Student: The target is a MYND-type domain-containing protein from Aspergillus: MTISYPDLRDTNRFPGFAAIPIEDLDTHELTPGIDGCLLLEILAYETSPFLVIGTRSTDLHLVTLRFEGPDRGRALSQCPHLKVGNTIAIMHARKHQFGIEVYGIRVYEYRQLKIIPTSLDELLELSDEMRTWPLSFAAHQRCHWCRNEPDQITTCDGCGVIGYCNSGCRAGSWNINKHKEFCKVIQNQNFRSLMIEMGHE

The starting minibinder is: DEEKQRKLSRLLDEFNREFRKLERAAREDRPVRDLLRKVYDLQRKIMRAMLAFENADEFSRDVQEKLRQKNESIRELMREKPDIGR

Modelled complex:
């Protein structure tokens, strides 16, 4: 049995903005789309009179999110992760037509929208890296740094996904293999929901 | 209003100038890291200015498409010269 982390570059699961369905034309065959998770980097936002977020998608579209539900996006406006440079993931994203050939995202509810506190480029790089990991890392049988299979592996106290032979190997993984930067992202619940737990609420 | 349009126009002009510097540096194999950062910073400022500008849907569409094309050009430069952004 082979278990691999999702490929955040797989456009069948993580479509670009051009490829997602159009909300107003759900039953119309003229604009079919891929039902997936849209990944967006936050470029700017304004909180008054309602939350509007300017983003850039993986297919490089500039995409406006307008929070038109009853709270006008106030809950998200208070979120410490609403920062320029962080990534928004929207499950089952659909385009809304705001004008003649003007499309964006209209948000009423937050259940399918998550903010991951890292850039889109770093998120994709971490996905690439994790997809190279052998199953023996997650089984805690192989050291992340030296790749040996010692009798005992000390798991990473932060993320719990990889482990080490000893403190020297931890230092190599942490400082040279960039785990210092990745470990914090892997600990984030929204990242875990997307990459590790799959289907978690 | 006219002040928002003037600000957006100034930002677009600055973006185009810095983008041309980026293209020239890439052609001449000069370091582009600071130029890339400046170009992306200007894109963020343009997006913020556009968010304040609610009655220019067609204008916003044109600006967004032009920026998308420039972003694609940057992606192509990075593909052709892998070390250029380092």
């Amino acid at each position: 049995m082979t278990i691999s982390y999702p490929d955040l570059r797989d456009t069948n699961r993580f479509p670009g903005f051009a490829a997602i369905p159009i909300e107003d034309l759900d039953t119309h065959e003229l604009t079919p789309g891929i039902d997936g998770c849209l990944l967006l980097e936050i470029l700017a936002y304004e909180t008054s009179p309602f939350l509007v977020i300017g983003t850039r998608s993986t297919d490089l579209h500039l995409v406006t999110l307008r929070f038109e539900g009853p709270d006008r996006g106030r809950a998200l406006s208070q979120c410490p992760h609403l920062k320029v440079g962080n990534t928004i993931a929207i499950m089952h994203a659909r385009k809304h037509q705001f004008g003649i050939e003007v499309y964006g995202i209209r948000v009423y509810e937050y259940r399918q929208l998550k903010i991951i506190p890292t850039s889109l480029d770093e998120l994709l790089e971490l996905s690439d890296e994790m997809r190279t990991w052998p199953l023996s890392f997650a089984a805690h049988q192989r050291c992340h740094w030296c790749r040996n299979e010692p009798d005992q592996i000390t798991t990473c106290d932060g993320c719990g996904v990889i482990g080490y032979c000893n403190s020297g190997c931890r230092a190599g993984s942490w400082n040279i293999n960039k785990h210092k930067e990745f470990c914090k992202v892997i600990q984030n619940q929204n990242f875990r929901s997307l990459m590790i737990e799959m289907g978690h609420e | 209003d006219e002040e928002k349009q003037r600000k957006l126009s100034r930002l677009l002009d600055e973006f185009n100038r810095e983008f041309r510097k980026l293209e020239r540096a890439a052609r001449e194999d000069r370091p582009v890291r600071d130029l890339l950062r400046k170009v992306y910073d200007l894109q963020r400022k343009i997006m913020r200015a556009m968010l304040a500008f609610e009655n220019a849907d067609e204008f916003s569409r044109d600006v967004q498409e032009k920026l998308r094309q420039k972003n694609e050009s940057i992606r192509e430069l990075m593909r052709e010269k892998p070390d250029i952004g380092r």

Tutor: Every structure and binding outcome here is predicted rather than measured.

Student: Is swapping N to T at binder position 71 likely to harm binding?

Tutor: Yes, likely very harmful. Both side chains, on helix 3, rest against target L60, but binder R48 loses its salt bridge to target E46, and binder Q64 leaves target L62. The damage may be indirect.

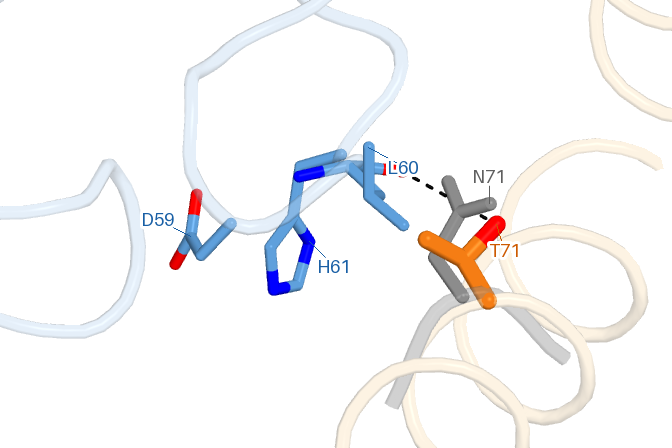
N to T at position 71, with the old side chain gray, the new one orange, and target D59, L60 and H61 blue. These views use one predicted model apiece and draw its polar contacts as dashes; the text follows the consensus of the predictions, so the two can differ.

Student: What is the net effect of I to V at position 74?

Tutor: A large predicted loss. This helix 3 isoleucine has no consistent contact, and valine only grazes target L60. The binder shifts, gaining hydrogen bonds to target D59, L60 and H61 but losing the E46 salt bridge and packing against G54 and E101, apparently a poor trade.

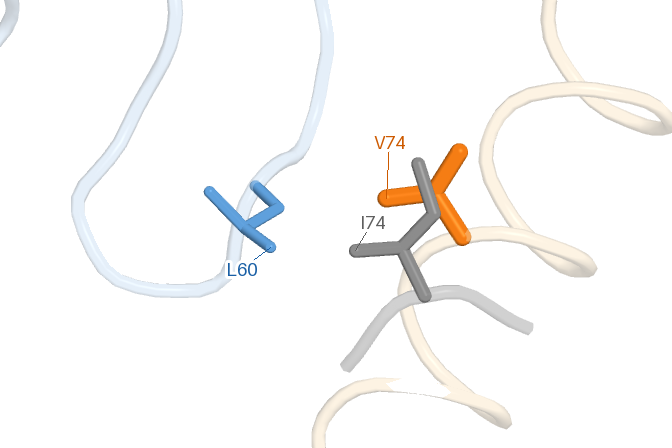
I to V at position 74, with target L60.

Student: How does Q to V at position 64 affect complex formation?

Tutor: It is predicted to leave it about the same, so the swap is not kept. Glutamine on helix 3 leans on target L62, while valine hardly reaches it, suggesting that this contact alone matters little.

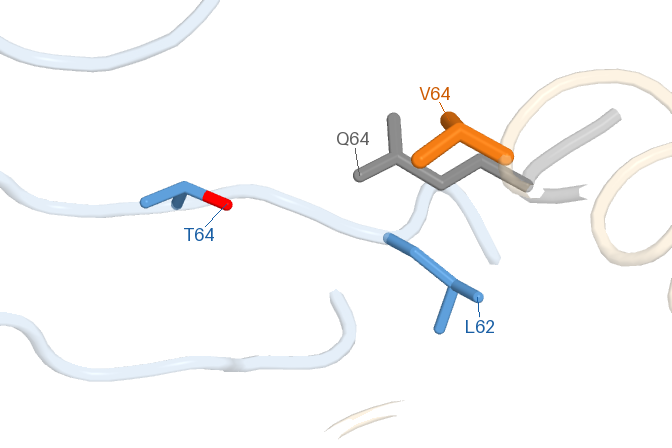
Q to V at position 64, with target L62 and T64.

Student: Is D to L at position 57 likely to be harmful?

Tutor: Yes, likely harmful. The loop aspartate skims target F98 and V102, whereas leucine settles against both and T64. The added contact does not explain the loss.

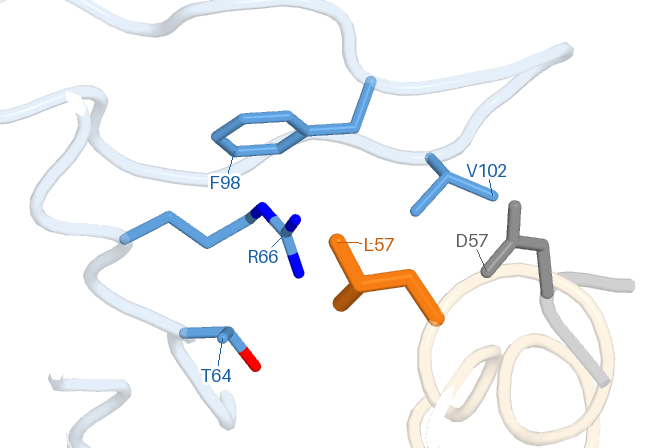
D to L at position 57, with target T64, R66, F98 and V102.

Student: What is the net effect of L to A at position 51?

Tutor: A large predicted loss in binding. From helix 2, leucine covers target strand residues A44, Y45, V52, I53 and G54. With alanine, the binder cannot be placed reliably, probably because a methyl group leaves this patch unfilled.

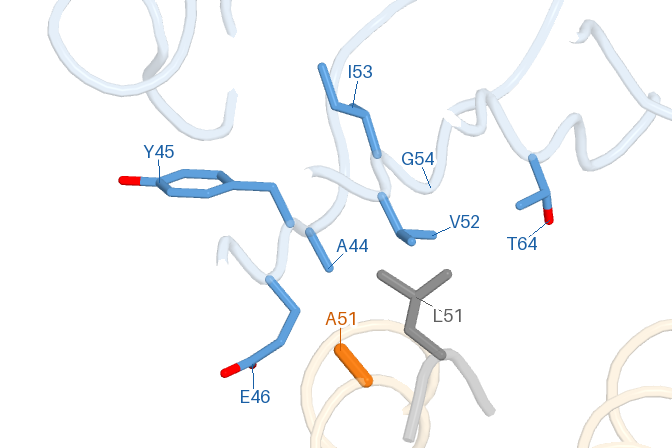
L to A at position 51, with target A44 to E46 and V52 to G54.

Student: What does G to S at position 85 do to complex formation?

Tutor: It is predicted to favour it, and this step gives a new running best. Neither loop residue holds a lasting target contact, so the contacts offer no explanation.

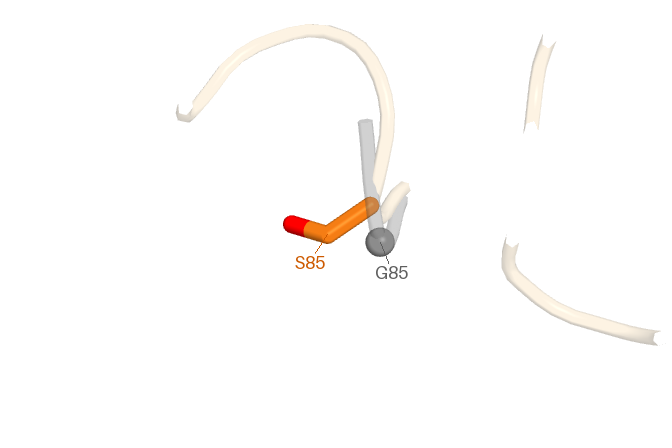
G to S at position 85, with no target residue near enough to show.

Student: Is L to T at position 51 likely to hurt that design?

Tutor: Yes, likely by a lot. Leucine here lies against target A44, Y45 and G54, while threonine meets only V52. Together with alanine, this suggests that the site needs a larger hydrophobic side chain.

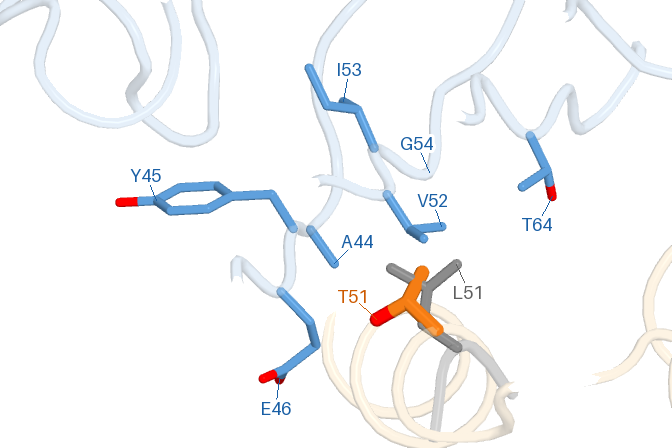
L to T at position 51, with target A44, Y45, V52 and G54.

Student: What is the net effect of A to P at position 56?

Tutor: A predicted gain, so P56 joins S85 in the running best. Both alanine and proline touch target V102. Proline restricts the backbone and may steady this loop in a suitable shape.

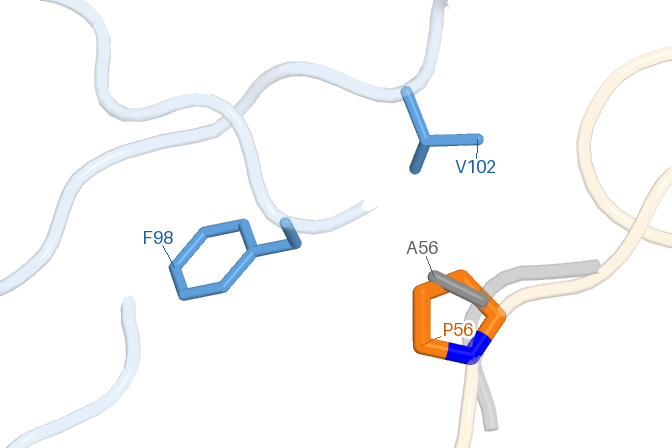
A to P at position 56, with target F98 and V102.

Student: How does complex formation respond to R to Q at position 75?

Tutor: It is predicted to be strongly disfavoured. The helix 3 arginine lies along target L60 and hydrogen bonds to the T58 backbone. Glutamine keeps the packing but loses the bond, perhaps for lack of reach.

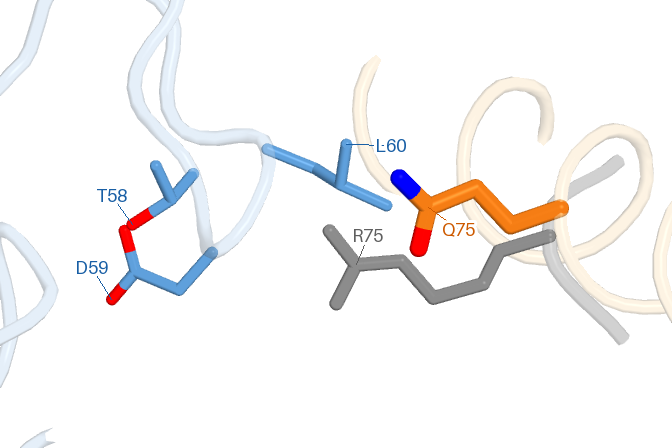
R to Q at position 75, with target T58, D59 and L60.

Student: Is R to M at position 75 likely to be harmful?

Tutor: Yes, likely very harmful. Methionine also retains target L60 but cannot donate a hydrogen bond to T58. Both swaps suggest that arginine's bond or charge matters in this pose.

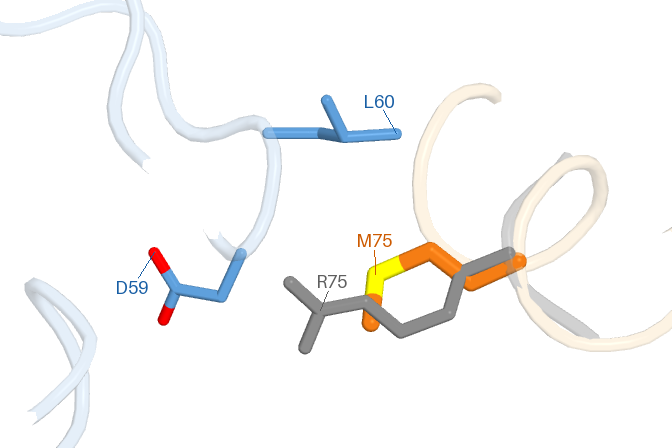
R to M at position 75, with target D59 and L60.

Student: What is the net effect of M to W at position 47?

Tutor: A large predicted loss. Flexible methionine on helix 2 nestles among target L43, G54 and L62. Tryptophan yields no dependable binding arrangement, plausibly because its rigid rings are too bulky there.

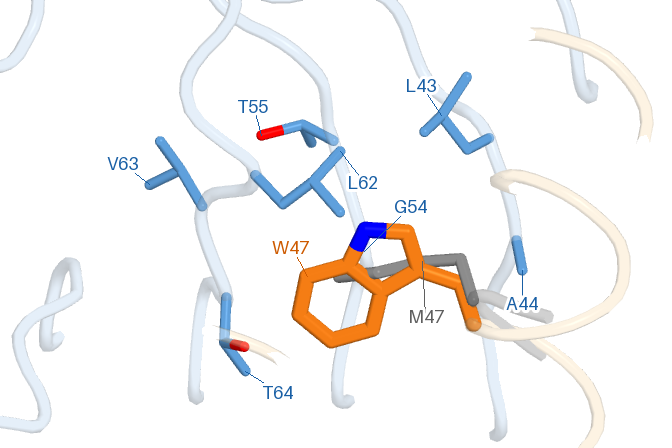
M to W at position 47, with target L43, G54 and L62.

Student: What is the outlook for the complex with P to Y at position 56?

Tutor: Its formation is predicted to be strongly disfavoured. Tyrosine trades proline's contact with target V102 for packing and a hydrogen bond with T64, while binder L51 loses touch with target E46. A compact residue seems to suit this loop position better.

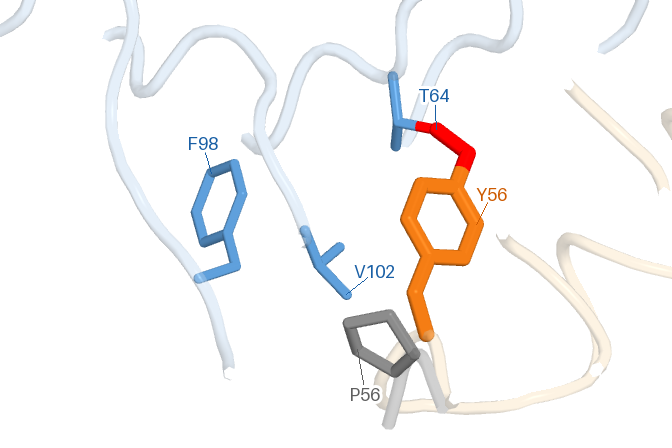
P to Y at position 56, with target T64, F98 and V102.

Student: Is Q to E at position 43 likely to harm binding?

Tutor: No, likely neutral, and glutamine stays. On helix 2, its hydrogen bond to target R56 becomes a salt bridge, with added contact to target L43. The cost of taking a charge out of water may cancel any benefit.

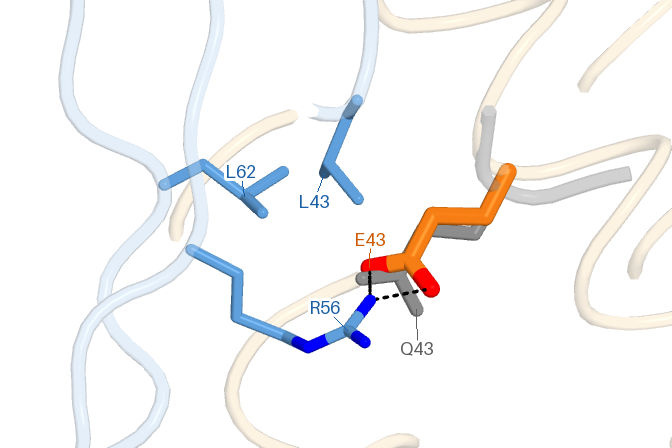
Q to E at position 43, with target L43, R56 and L62.

Student: What is the net effect of E to Y at position 54?

Tutor: A large predicted loss. The loop glutamate just brushes target R66. Tyrosine reaches target P49 and F50, but binder L51 and P56 lose their respective contacts with target E46 and V102. The ring may pull the loop out of place.

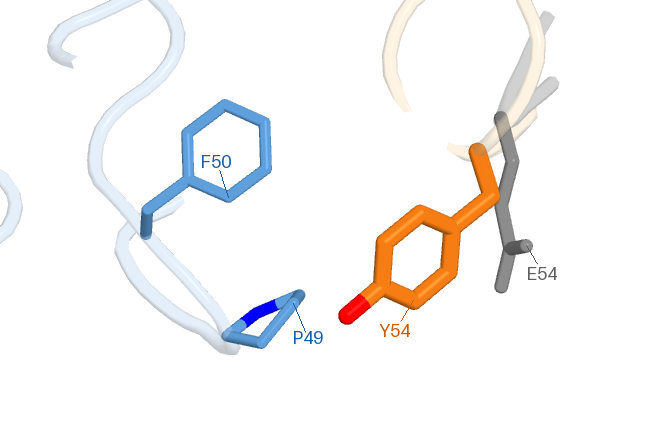
E to Y at position 54, with target P49 and F50.

Student: How does Y to K at position 40 affect complex formation?

Tutor: It is predicted to favour it, so K40 enters the running best. Tyrosine on helix 2 scarcely meets target R56. Lysine lies against R56, makes a backbone hydrogen bond with it and forms a salt bridge with target D121, which may offset having two positive charges close together.

The binder also shifts. Its L36 meets target L60, and its Q43 bonds to the L60 backbone and touches L62. Meanwhile, binder R48 loses its salt bridge to target E46, and binder L51 and R61 stop packing against target G54 and E101, respectively. The gain may reflect the whole rearrangement.

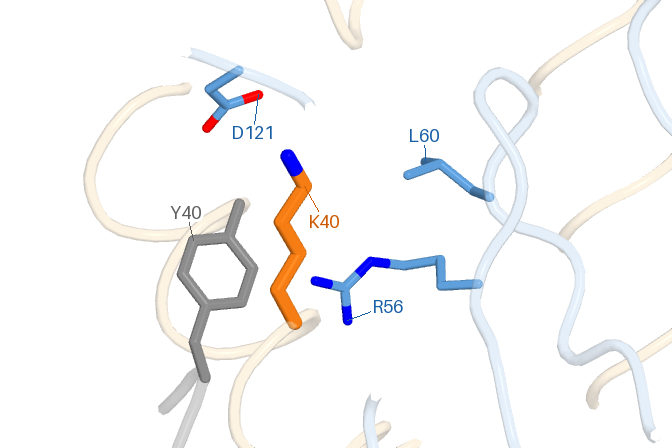
Y to K at position 40, with target R56, L60 and D121.

Student: Is Q to R at position 64 likely to be harmful?

Tutor: Yes, likely harmful. Glutamine now sits against target I100, whereas arginine touches L62 and hydrogen bonds to T64. The binder moves, gaining contacts with target V84, A44 and G54. However, its L36 leaves target L60 and its K40 loses the backbone bond with target R56, which may outweigh those gains.

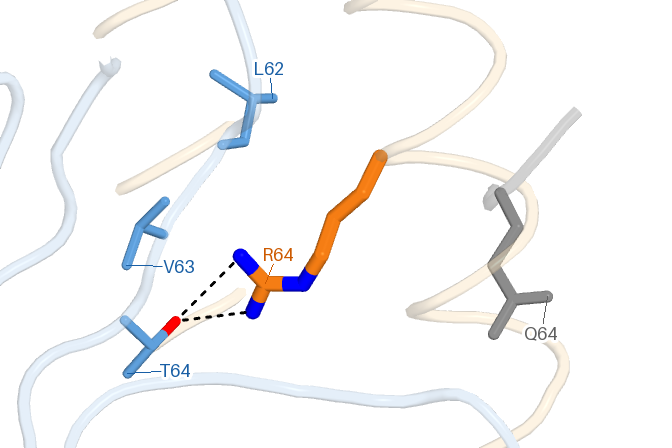
Q to R at position 64, with target L62, V63 and T64.

Student: Which design is best overall?

Tutor: The one combining G to S at position 85, A to P at position 56 and Y to K at position 40. It is predicted to bind far better than the start, with a confidently modelled interface: DEEKQRKLSRLLDEFNREFRKLERAAREDRPVRDLLRKVKDLQRKIMRAMLAFENPDEFSRDVQEKLRQKNESIRELMREKPDISR

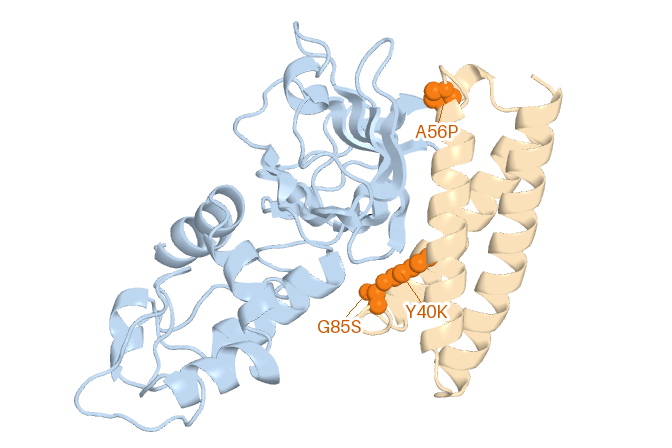
The whole final complex, with the target pale blue, the binder pale orange and the changed side chains as orange spheres.

Student: What does this target want from a binder?

Tutor: The predictions favour a hydrophobic centre on helix 2: flexible M47 against target L43, G54 and L62, and L51 against target A44, Y45 and E46. Beside it, they favour lysine at 40 for target R56 and D121, accept glutamine or glutamate at 43, and prefer proline at 56 against target F98, G99 and V102.

Around target T58 and L60, they favour keeping binder N71, I74 and R75, although those comparisons precede the shift that comes with K40. In the final model, binder S85 bonds to the target's T58 backbone in place of R75, N71 bonds to target E101, and I74 rests on target L60 and H61.

They argue against shrinking binder position 51, tryptophan at 47, tyrosine at 54 or 56, leucine at 57 and arginine at 64. New contacts alone do not ensure better predicted binding.